# Mutating a minibinder against Allisonella dUTP diphosphatase

A tryptophan on a β-strand marks the binding site on the target, dUTP diphosphatase from Allisonella. The binder is a 75-residue protein with a short strand and two helices. All structures and effects on binding are computed estimates, untested by experiment.

Target sequence: MRRFEKCATATENTRLPQRSTEQAAGYDFYSPVSITIGPKQWGMFRTHIKAKMAADDVLLIFPRSSVGCKKHMMLSNTVGVIDSDYYNNPDNEGNIVIAIYNYGDRAQHIEVGDKVAQGIFLKFGITSDDATAAQEERRGGIGITGE

Starting binder: GFFFLVFSPSPELQEKMMKASEEFQELAQKVLKIVEKQIRNGEDDDEDDEEIREILQKMRKASQEFFRLFMEAQQ

This is the structural model for those sequences.
Amino acid sequence: MRRFEKCATATENTRLPQRSTEQAAGYDFYSPVSITIGPKQWGMFRTHIKAKMAADDVLLIFPRSSVGCKKHMMLSNTVGVIDSDYYNNPDNEGNIVIAIYNYGDRAQHIEVGDKVAQGIFLKFGITSDDATAAQEERRGGIGITGE
Amino acid sequence: GFFFLVFSPSPELQEKMMKASEEFQELAQKVLKIVEKQIRNGEDDDEDDEEIREILQKMRKASQEFFRLFMEAQQ
């Protein structure tokens, strides 16, 4: 059900997000552009990636800690709550955008293929498995689970 | 198409953009902490789900405000 796809605007430099080998919850997003962000400047670019997901999923885009610690950059990513209906919308095809702020005193370079953000899928709403399980009585019996 | 933008907004716009961005990040950390607690404790309850839903609404608003300010800065 959950899937990343390239938008029609993708280039040879566009790379599908890949799951982090050490974290079950995260996908790495890659820069399709080389960009230099000067001190106290914002940089913004489209990833050319869209996300298909279930109606009860949400995708949160977070900064990577290595970007914050190593390059003294803050990933703003205020467009990083991606709802299921963003996919294939008629205005921008669901193209995910990354915004980064350089709070440091030196220019920072991002190269094509650099990992620039991390995405995590969450479920929410009435489809919580624990809420459903509590309603169904796990072990039989009325009102008592441990009998 | 679209490649990238790099810019320095006016001091007034910069302050507003930073405020929206910082609010977004603070709210995102709250969501992560709730989710991590749910995983660690093996529990998921309706109060946590409602709290996450409310935080997501605030995050959407902060994101919309940031984008609005960003577009204003491009005028």
């Amino acid at each position: 059900m959950r899937r990343f796809e390239k938008c029609a605007t993708a280039t040879e430099n566009t790379r599908l997000p890949q799951r982090s080998t050490e974290q079950a919850a995260g996908y790495d997003f890659y820069s399709p552009v080389s960009i230099t962000i000067g001190p106290k400047q914002w940089g913004m670019f489209r990833t050319h990636i869209k996300a298909k997901m279930a109606a009860d999923d949400v995708l949160l885009i977070f900064p990577r800690s290595s970007v914050g610690c190593k390059k003294h950059m803050m990933l703003s990513n205020t467009v990083g709550v991606i709802d299921s209906d963003y996919y294939n919308n008629p205005d921008n095809e669901g193209n995910i955008v990354i915004a980064i702020y350089n709070y440091g005193d030196r220019a920072q370079h991002i190269e094509v293929g650099d990992k620039v953000a991390q995405g995590i899928f969450l479920k929410f709403g009435i489809t919580s498995d624990d809420a459903t399980a509590a309603q169904e009585e796990r072990r039989g019996g009325i009102g008592i689970t441990g009998e | 198409g679209f490649f990238f933008l790099v810019f320095s907004p006016s001091p007034e716009l910069q302050e507003k953009m930073m405020k929206a961005s910082e609010e977004f990040q603070e709210l995102a950390q709250k969501v992560l902490k709730i989710v991590e607690k749910q995983i660690r404790n093996g529990e998921d309850d309706d109060e946590d789900d409602e709290e996450i839903r409310e935080i997501l609404q605030k995050m959407r608003k902060a994101s919309q405000e940031f984008f609005r300010l960003f577009m204003e800065a491009q005028q």

The binder's strand pairs with the target strand carrying that tryptophan, Trp42, while its helices cover nonpolar target residues including Leu60 and Phe62. Every mutation is in the binder, and each variant is compared with the parent sequence, the best design up to that point.

## Phe3 to Asp, Glu50 to Arg

If these mutations are made, binding is likely to be comparable, and the parent sequence stays. Loop residue Phe3 only grazes the target, whereas Asp3 forms a backbone hydrogen bond with target Arg46. Arg50, in the second helix, adds a salt bridge to target Asp129. Exposed polar contacts compete with water, which may explain the lack of benefit.

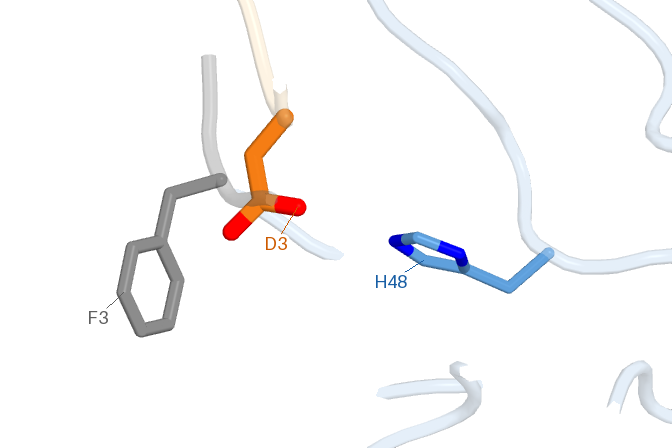
Phe3 to Asp near target His48, with the old side chain gray, the new one orange and target residues blue. Dashes in these pictures mark polar contacts in a single prediction; only those that persist from model to model count as bonds in the text.

## Gln14 to Asn, Glu50 to Arg

Against the parent sequence, this variant likely ties on binding and is not kept. In the first helix, the shorter Asn14 amide preserves the hydrogen bonds of Gln14 to target Trp42 and Tyr101. Arg50, like the glutamate it replaces, finds no lasting partner here.

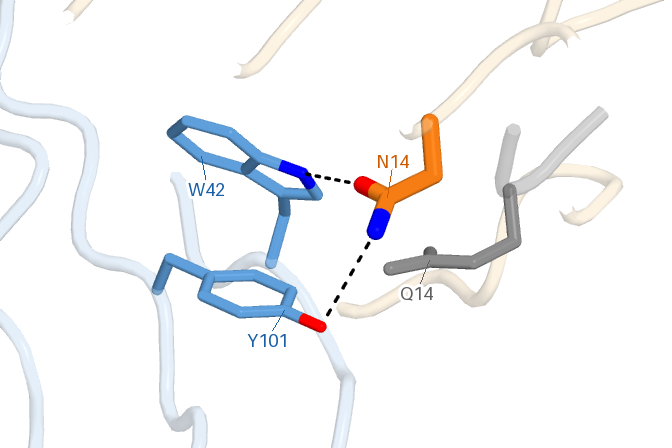
Gln14 to Asn beside target Trp42 and Tyr101.

## Leu5 to Ala, Leu32 to Ala

This pair is predicted to reduce affinity and is dropped. Ala5 keeps the strand's backbone hydrogen bond to target Met44, but Ala32 loses the contact leucine makes from the first helix with target Phe62. That lost nonpolar cover is a plausible cause.

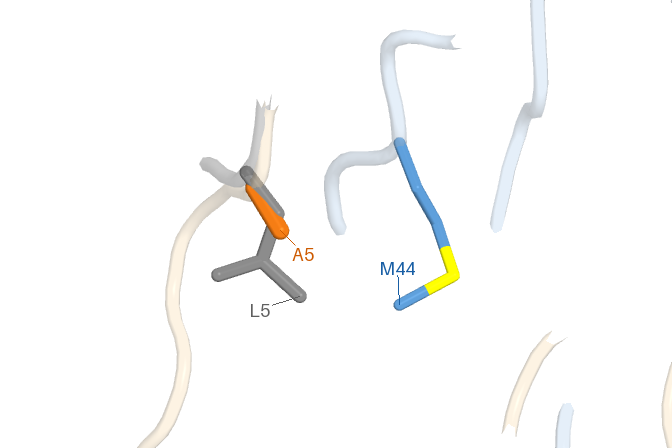
Leu5 to Ala beside target Met44.

## Val6 to Lys, Gln14 to Leu

This variant binds far worse in the model and is discarded. On the strand, Lys6 trades valine's nonpolar contact with target Ile35 for a hydrogen bond to the target Thr36 backbone. Leu14 still touches target Tyr101, but its side chain cannot hydrogen-bond to that residue or Trp42. Binder Ser8 also loses its bond to target Gln41. Either mutation could be responsible.

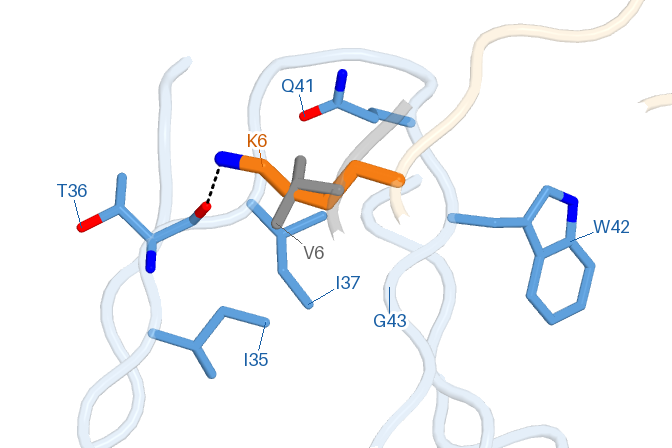
Val6 to Lys among target Ile35, Thr36 and Gln41.

## Gln14 to Asn, Met59 to Ala

With these mutations, binding is likely to be better, and the variant becomes the parent sequence. Asn14 retains the hydrogen bond to target Trp42. In the second helix, Ala59 gives up methionine's contact with target Leu60, which binder Phe24 and Ala28 now reach. Since Asn14 appeared earlier in a tie, the smaller residue 59 may be letting the first helix settle closer, although it is never tested alone.

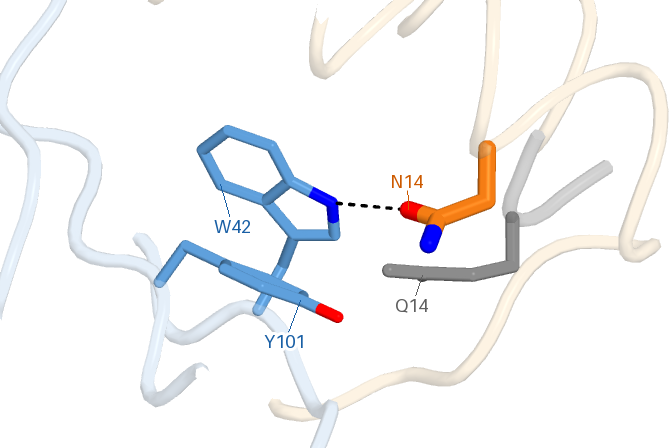
Gln14 to Asn with target Trp42 and Tyr101.

## Asn14 to Val, Arg53 to Ile

This variant likely loses heavily on binding and is rejected. Val14 rests against target Tyr101 without the bond to Trp42. In the second helix, Arg53 hydrogen-bonds to the target Gly125 backbone and pairs with target Asp130, whereas Ile53 merely touches Gly125. Both mutations remove polar groups that have partners, probably accounting for the loss.

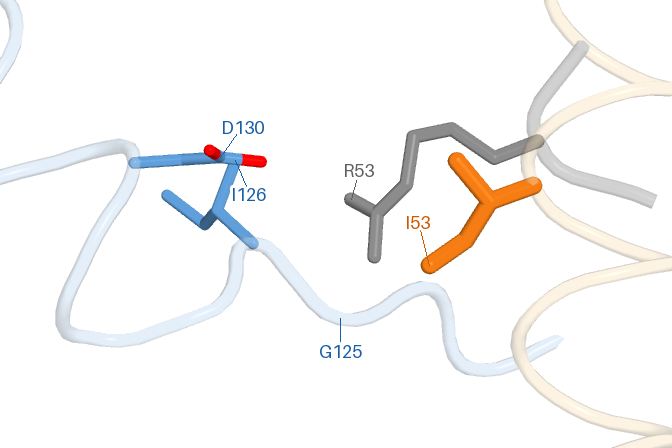
Arg53 to Ile near target Gly125 and Asp130.

## Leu5 to Ala, Phe7 to Arg

These mutations are predicted to reduce affinity sharply and are not retained. The backbone bonds from positions 5 and 7 to target Met44 and Trp42 disappear, as does the contact of the Phe7 ring with Trp42. Ala5 kept its bond in an earlier variant, so the charged Arg7 is the likelier cause of the disrupted strand pairing.

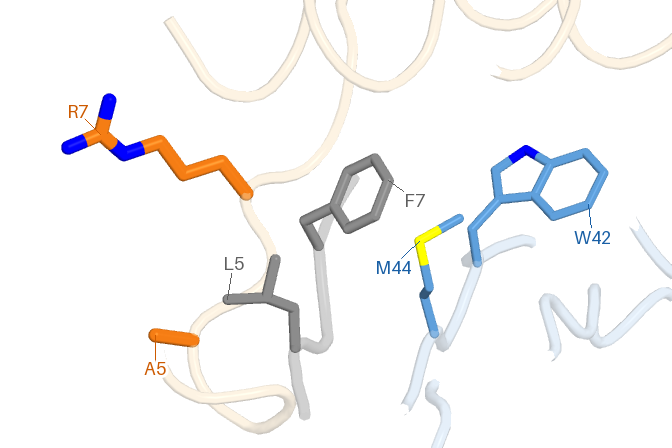
Leu5 to Ala and Phe7 to Arg opposite target Met44 and Trp42.

## Val31 to Ala, Arg53 to Ala

The modelled interface binds worse, leaving the parent sequence in place. Ala31, in the first helix, scarcely reaches target Leu60, and binder Phe24 and Ala28 lose that residue too. Ala53 forfeits the bonds to target Gly125 and Asp130. Nonpolar and polar losses may both contribute.

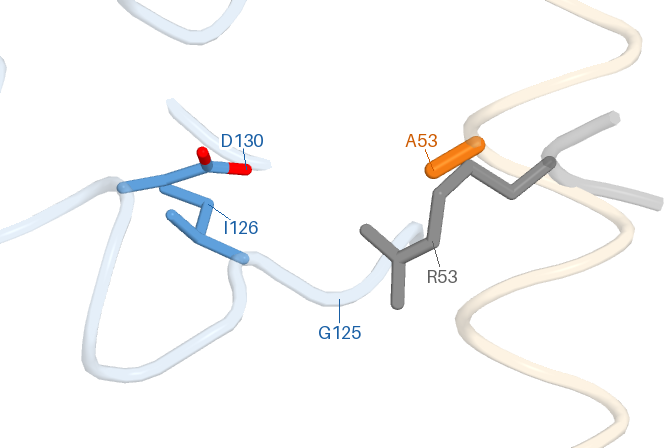
Arg53 to Ala near target Gly125 and Asp130.

## Ser8 to Asp, Phe66 to Tyr

If both are introduced, binding is likely to be poorer, so neither is kept. Asp8, just past the strand, loses serine's hydrogen bond to target Gln41. In the second helix, Tyr66 stays against target Trp42 but exchanges Ala99 for Met44 and Asn77. Its added hydroxyl may suit this largely nonpolar patch poorly.

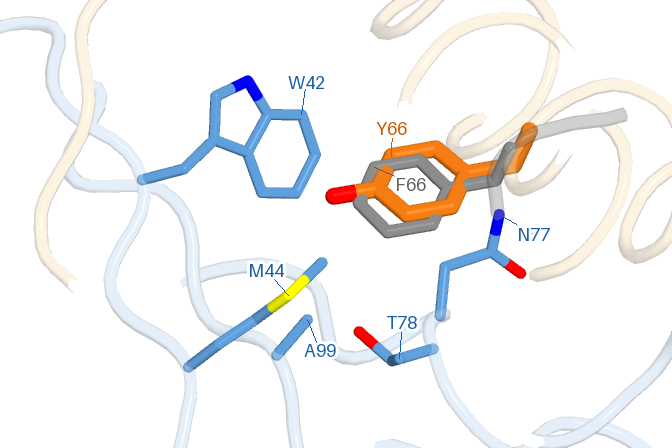
Phe66 to Tyr among target Trp42, Met44, Asn77, Thr78 and Ala99.

## Phe66 to Pro, Phe67 to Tyr

This variant likely loses to the parent sequence and is set aside. Pro66 makes only marginal contact with target Trp42, and Tyr67 largely gives up phenylalanine's contacts with target Met44 and Ile144. Proline also lacks the backbone NH a helix needs, so it may distort this segment.

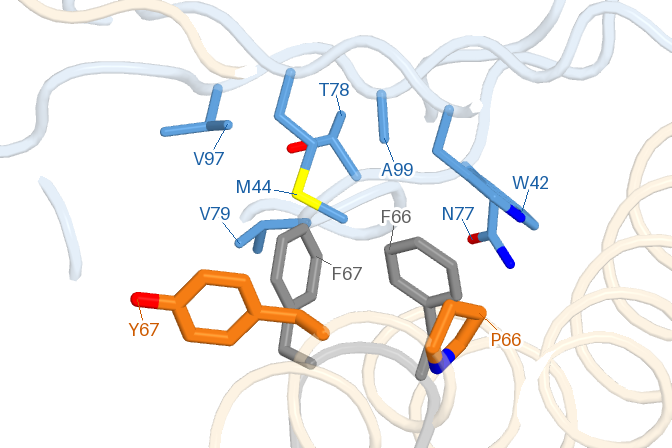
Phe66 to Pro and Phe67 to Tyr near target Trp42, Met44 and Ala99.

## Phe67 to Met, Met71 to Ile

This pair is predicted to be affinity-neutral and is not adopted. Met67 finds target Val79 in place of Met44 and Ile144, apparently an even nonpolar exchange. Near the end of the helix, Met71 only brushes target Glu147, so its replacement has little to lose.

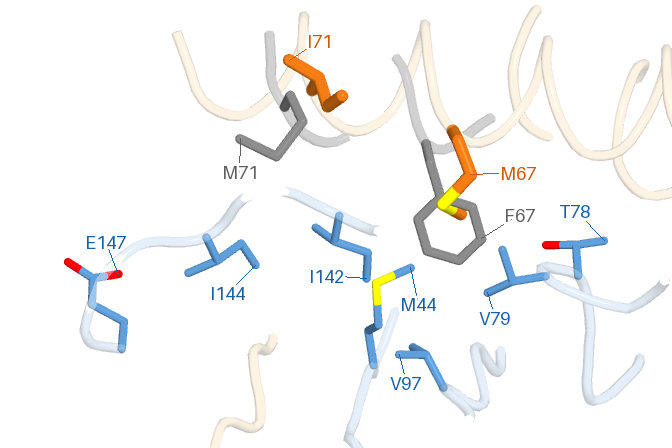
Phe67 to Met and Met71 to Ile near target Met44, Val79, Ile144 and Glu147.

## Asn14 to Leu, Gln64 to Arg

The interface is predicted to bind far worse, and the variant is dropped. In the second helix, Arg64 replaces glutamine's faint contacts with a hydrogen bond to the target Thr145 backbone, but Leu14 loses the bond to target Trp42. Every variant with a nonpolar residue 14 shows a large predicted loss, which implicates the missing amide, though each carries a second mutation.

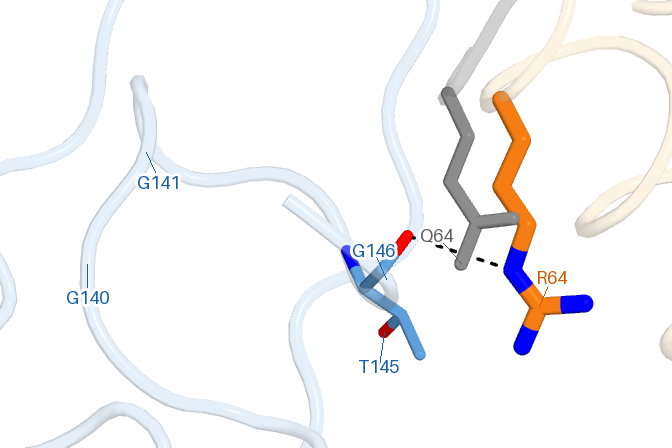
Gln64 to Arg near target Gly140, Gly141 and Thr145.

## Phe4 to Asp, Phe66 to Met

With this pair, binding is likely to be comparable, and the parent sequence stands. On the strand, Asp4 loses target Val33 and Ile35, keeps Phe45 and hydrogen-bonds to the Arg46 backbone. Met66 still covers target Trp42, suggesting that a flexible nonpolar chain can serve there. The salt bridge from binder Arg53 to target Asp130 also disappears, so it seems dispensable.

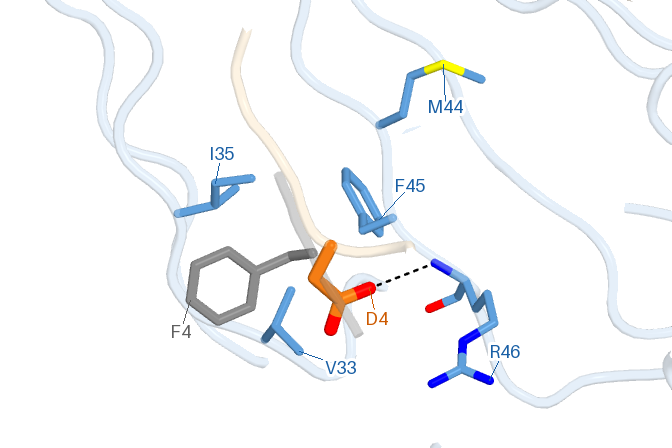
Phe4 to Asp near target Val33, Ile35, Phe45 and Arg46.

## Phe67 to Tyr, Met71 to Asn

This variant likely ties and is not carried forward. Tyr67 shifts from target Met44 and Ile144 to Val79, and Asn71 makes no persistent contact. The tolerance of Tyr67 here points to Pro66 as the likely problem when those two were combined.

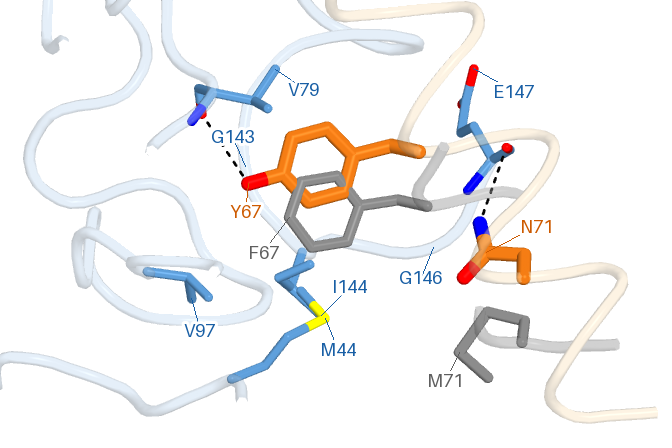
Phe67 to Tyr and Met71 to Asn near target Met44, Val79, Ile144 and Glu147.

## Phe3 to Tyr, Met17 to Gln

These mutations are predicted to lower affinity greatly and are rejected. Tyr3 loses the contacts phenylalanine makes in this parent sequence with target Thr11, Val33 and His48. Gln17, in the first helix, stays against target Trp42 and adds a hydrogen bond to it. Because Asp3 was tolerated earlier, a polar residue 17 may be at fault, but the contacts do not explain so large a loss.

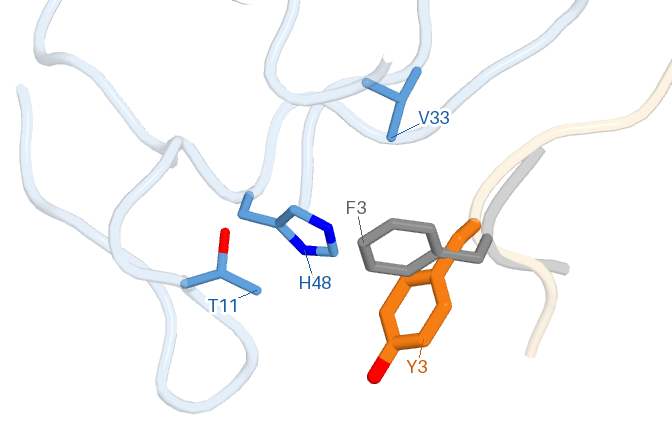
Phe3 to Tyr near target Thr11, Val33 and His48.

## Phe4 to Gln, Leu32 to Val

This variant binds better in the model and becomes the parent sequence. Gln4 gives up target Ile35, still lies against Val33 and Phe45, and adds a hydrogen bond to the Ser34 backbone. Val32 releases target Ile120 but, unlike alanine, keeps Phe62. The added bond with nonpolar contact largely preserved may explain the gain, though neither mutation is isolated.

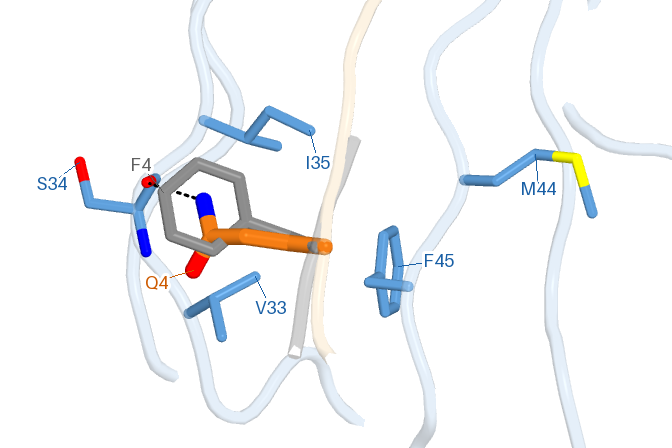
Phe4 to Gln beside target Val33, Ser34 and Phe45.

## Leu5 to Trp, Ala28 to Trp

If both tryptophans are introduced, binding is likely to be much poorer, and neither is kept. Trp5 adds side-chain contact with target Met44, and Trp28 extends from target Leu60 to Phe62 and Ile120. However, binder Phe24, Gln25 and Val32 lose target Leu60, Pro63 and Phe62, respectively, suggesting that the bulk displaces the first helix.

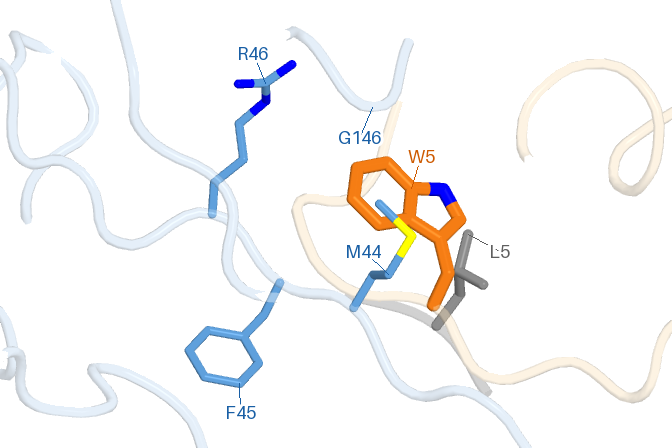
Leu5 to Trp beside target Met44, Phe45 and Arg46.

## Met18 to Ile, Phe67 to Arg

Against the parent sequence, this variant likely ties and is not adopted. In the first helix, Ile18 loses target Trp42 and Met74 but keeps Tyr101 and gains Tyr103. Arg67 reaches target Ile144, whereas Phe67 is by now almost out of contact. Both positions appear to accept alternative arrangements.

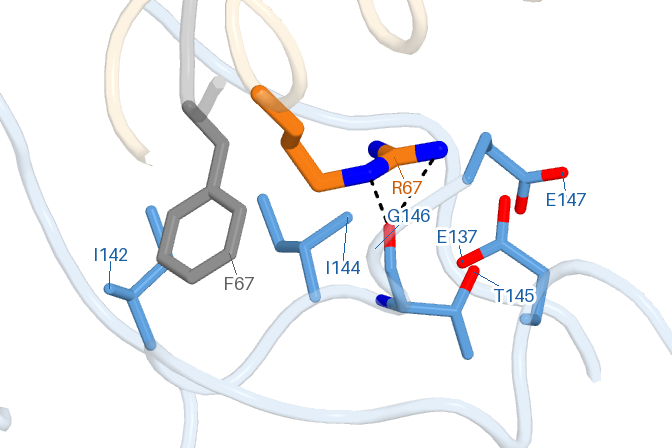
Phe67 to Arg near target Ile144 and Glu147.

## What the target wants from a binder

The best design carries Phe4 to Gln, Gln14 to Asn, Leu32 to Val and Met59 to Ala. It is predicted to bind far better than the starting binder, with a confidently modelled interface.

Final binder: GFFQLVFSPSPELNEKMMKASEEFQELAQKVVKIVEKQIRNGEDDDEDDEEIREILQKARKASQEFFRLFMEAQQ

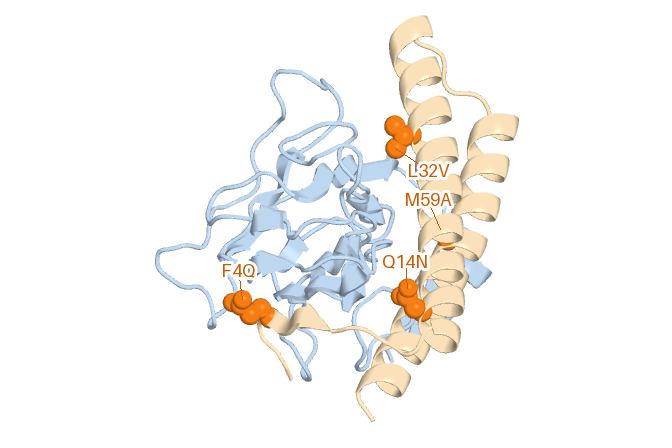
The final complex, with the target pale blue, the binder pale orange and side chains that differ from the start as orange spheres.

The predictions favor a binder strand paired through positions 5 and 7 with target Met44 and Trp42. Around Trp42, they favor an aromatic residue 7, an amide at 14, methionine at 17, and phenylalanine or methionine at 66. Along the strand, Gln4, Val6 and Ser8 suit target Ser34, Ile35 and Gln41, respectively.

Over target Leu60 and Phe62, the models prefer modest nonpolar side chains, with alanine at binder positions 28 and 59 and valine at 31 and 32. Arg53 appears useful for reaching the target Gly125 backbone, while binder positions 50, 67 and 71 tolerate varied chemistry.

As the mutations come in pairs, these preferences are inferences. The predictions argue against a nonpolar residue 14, charge at positions 6 to 8, proline at 66, alanine at 31 or 32, and tryptophans at 5 and 28 that add contacts at their neighbours' expense.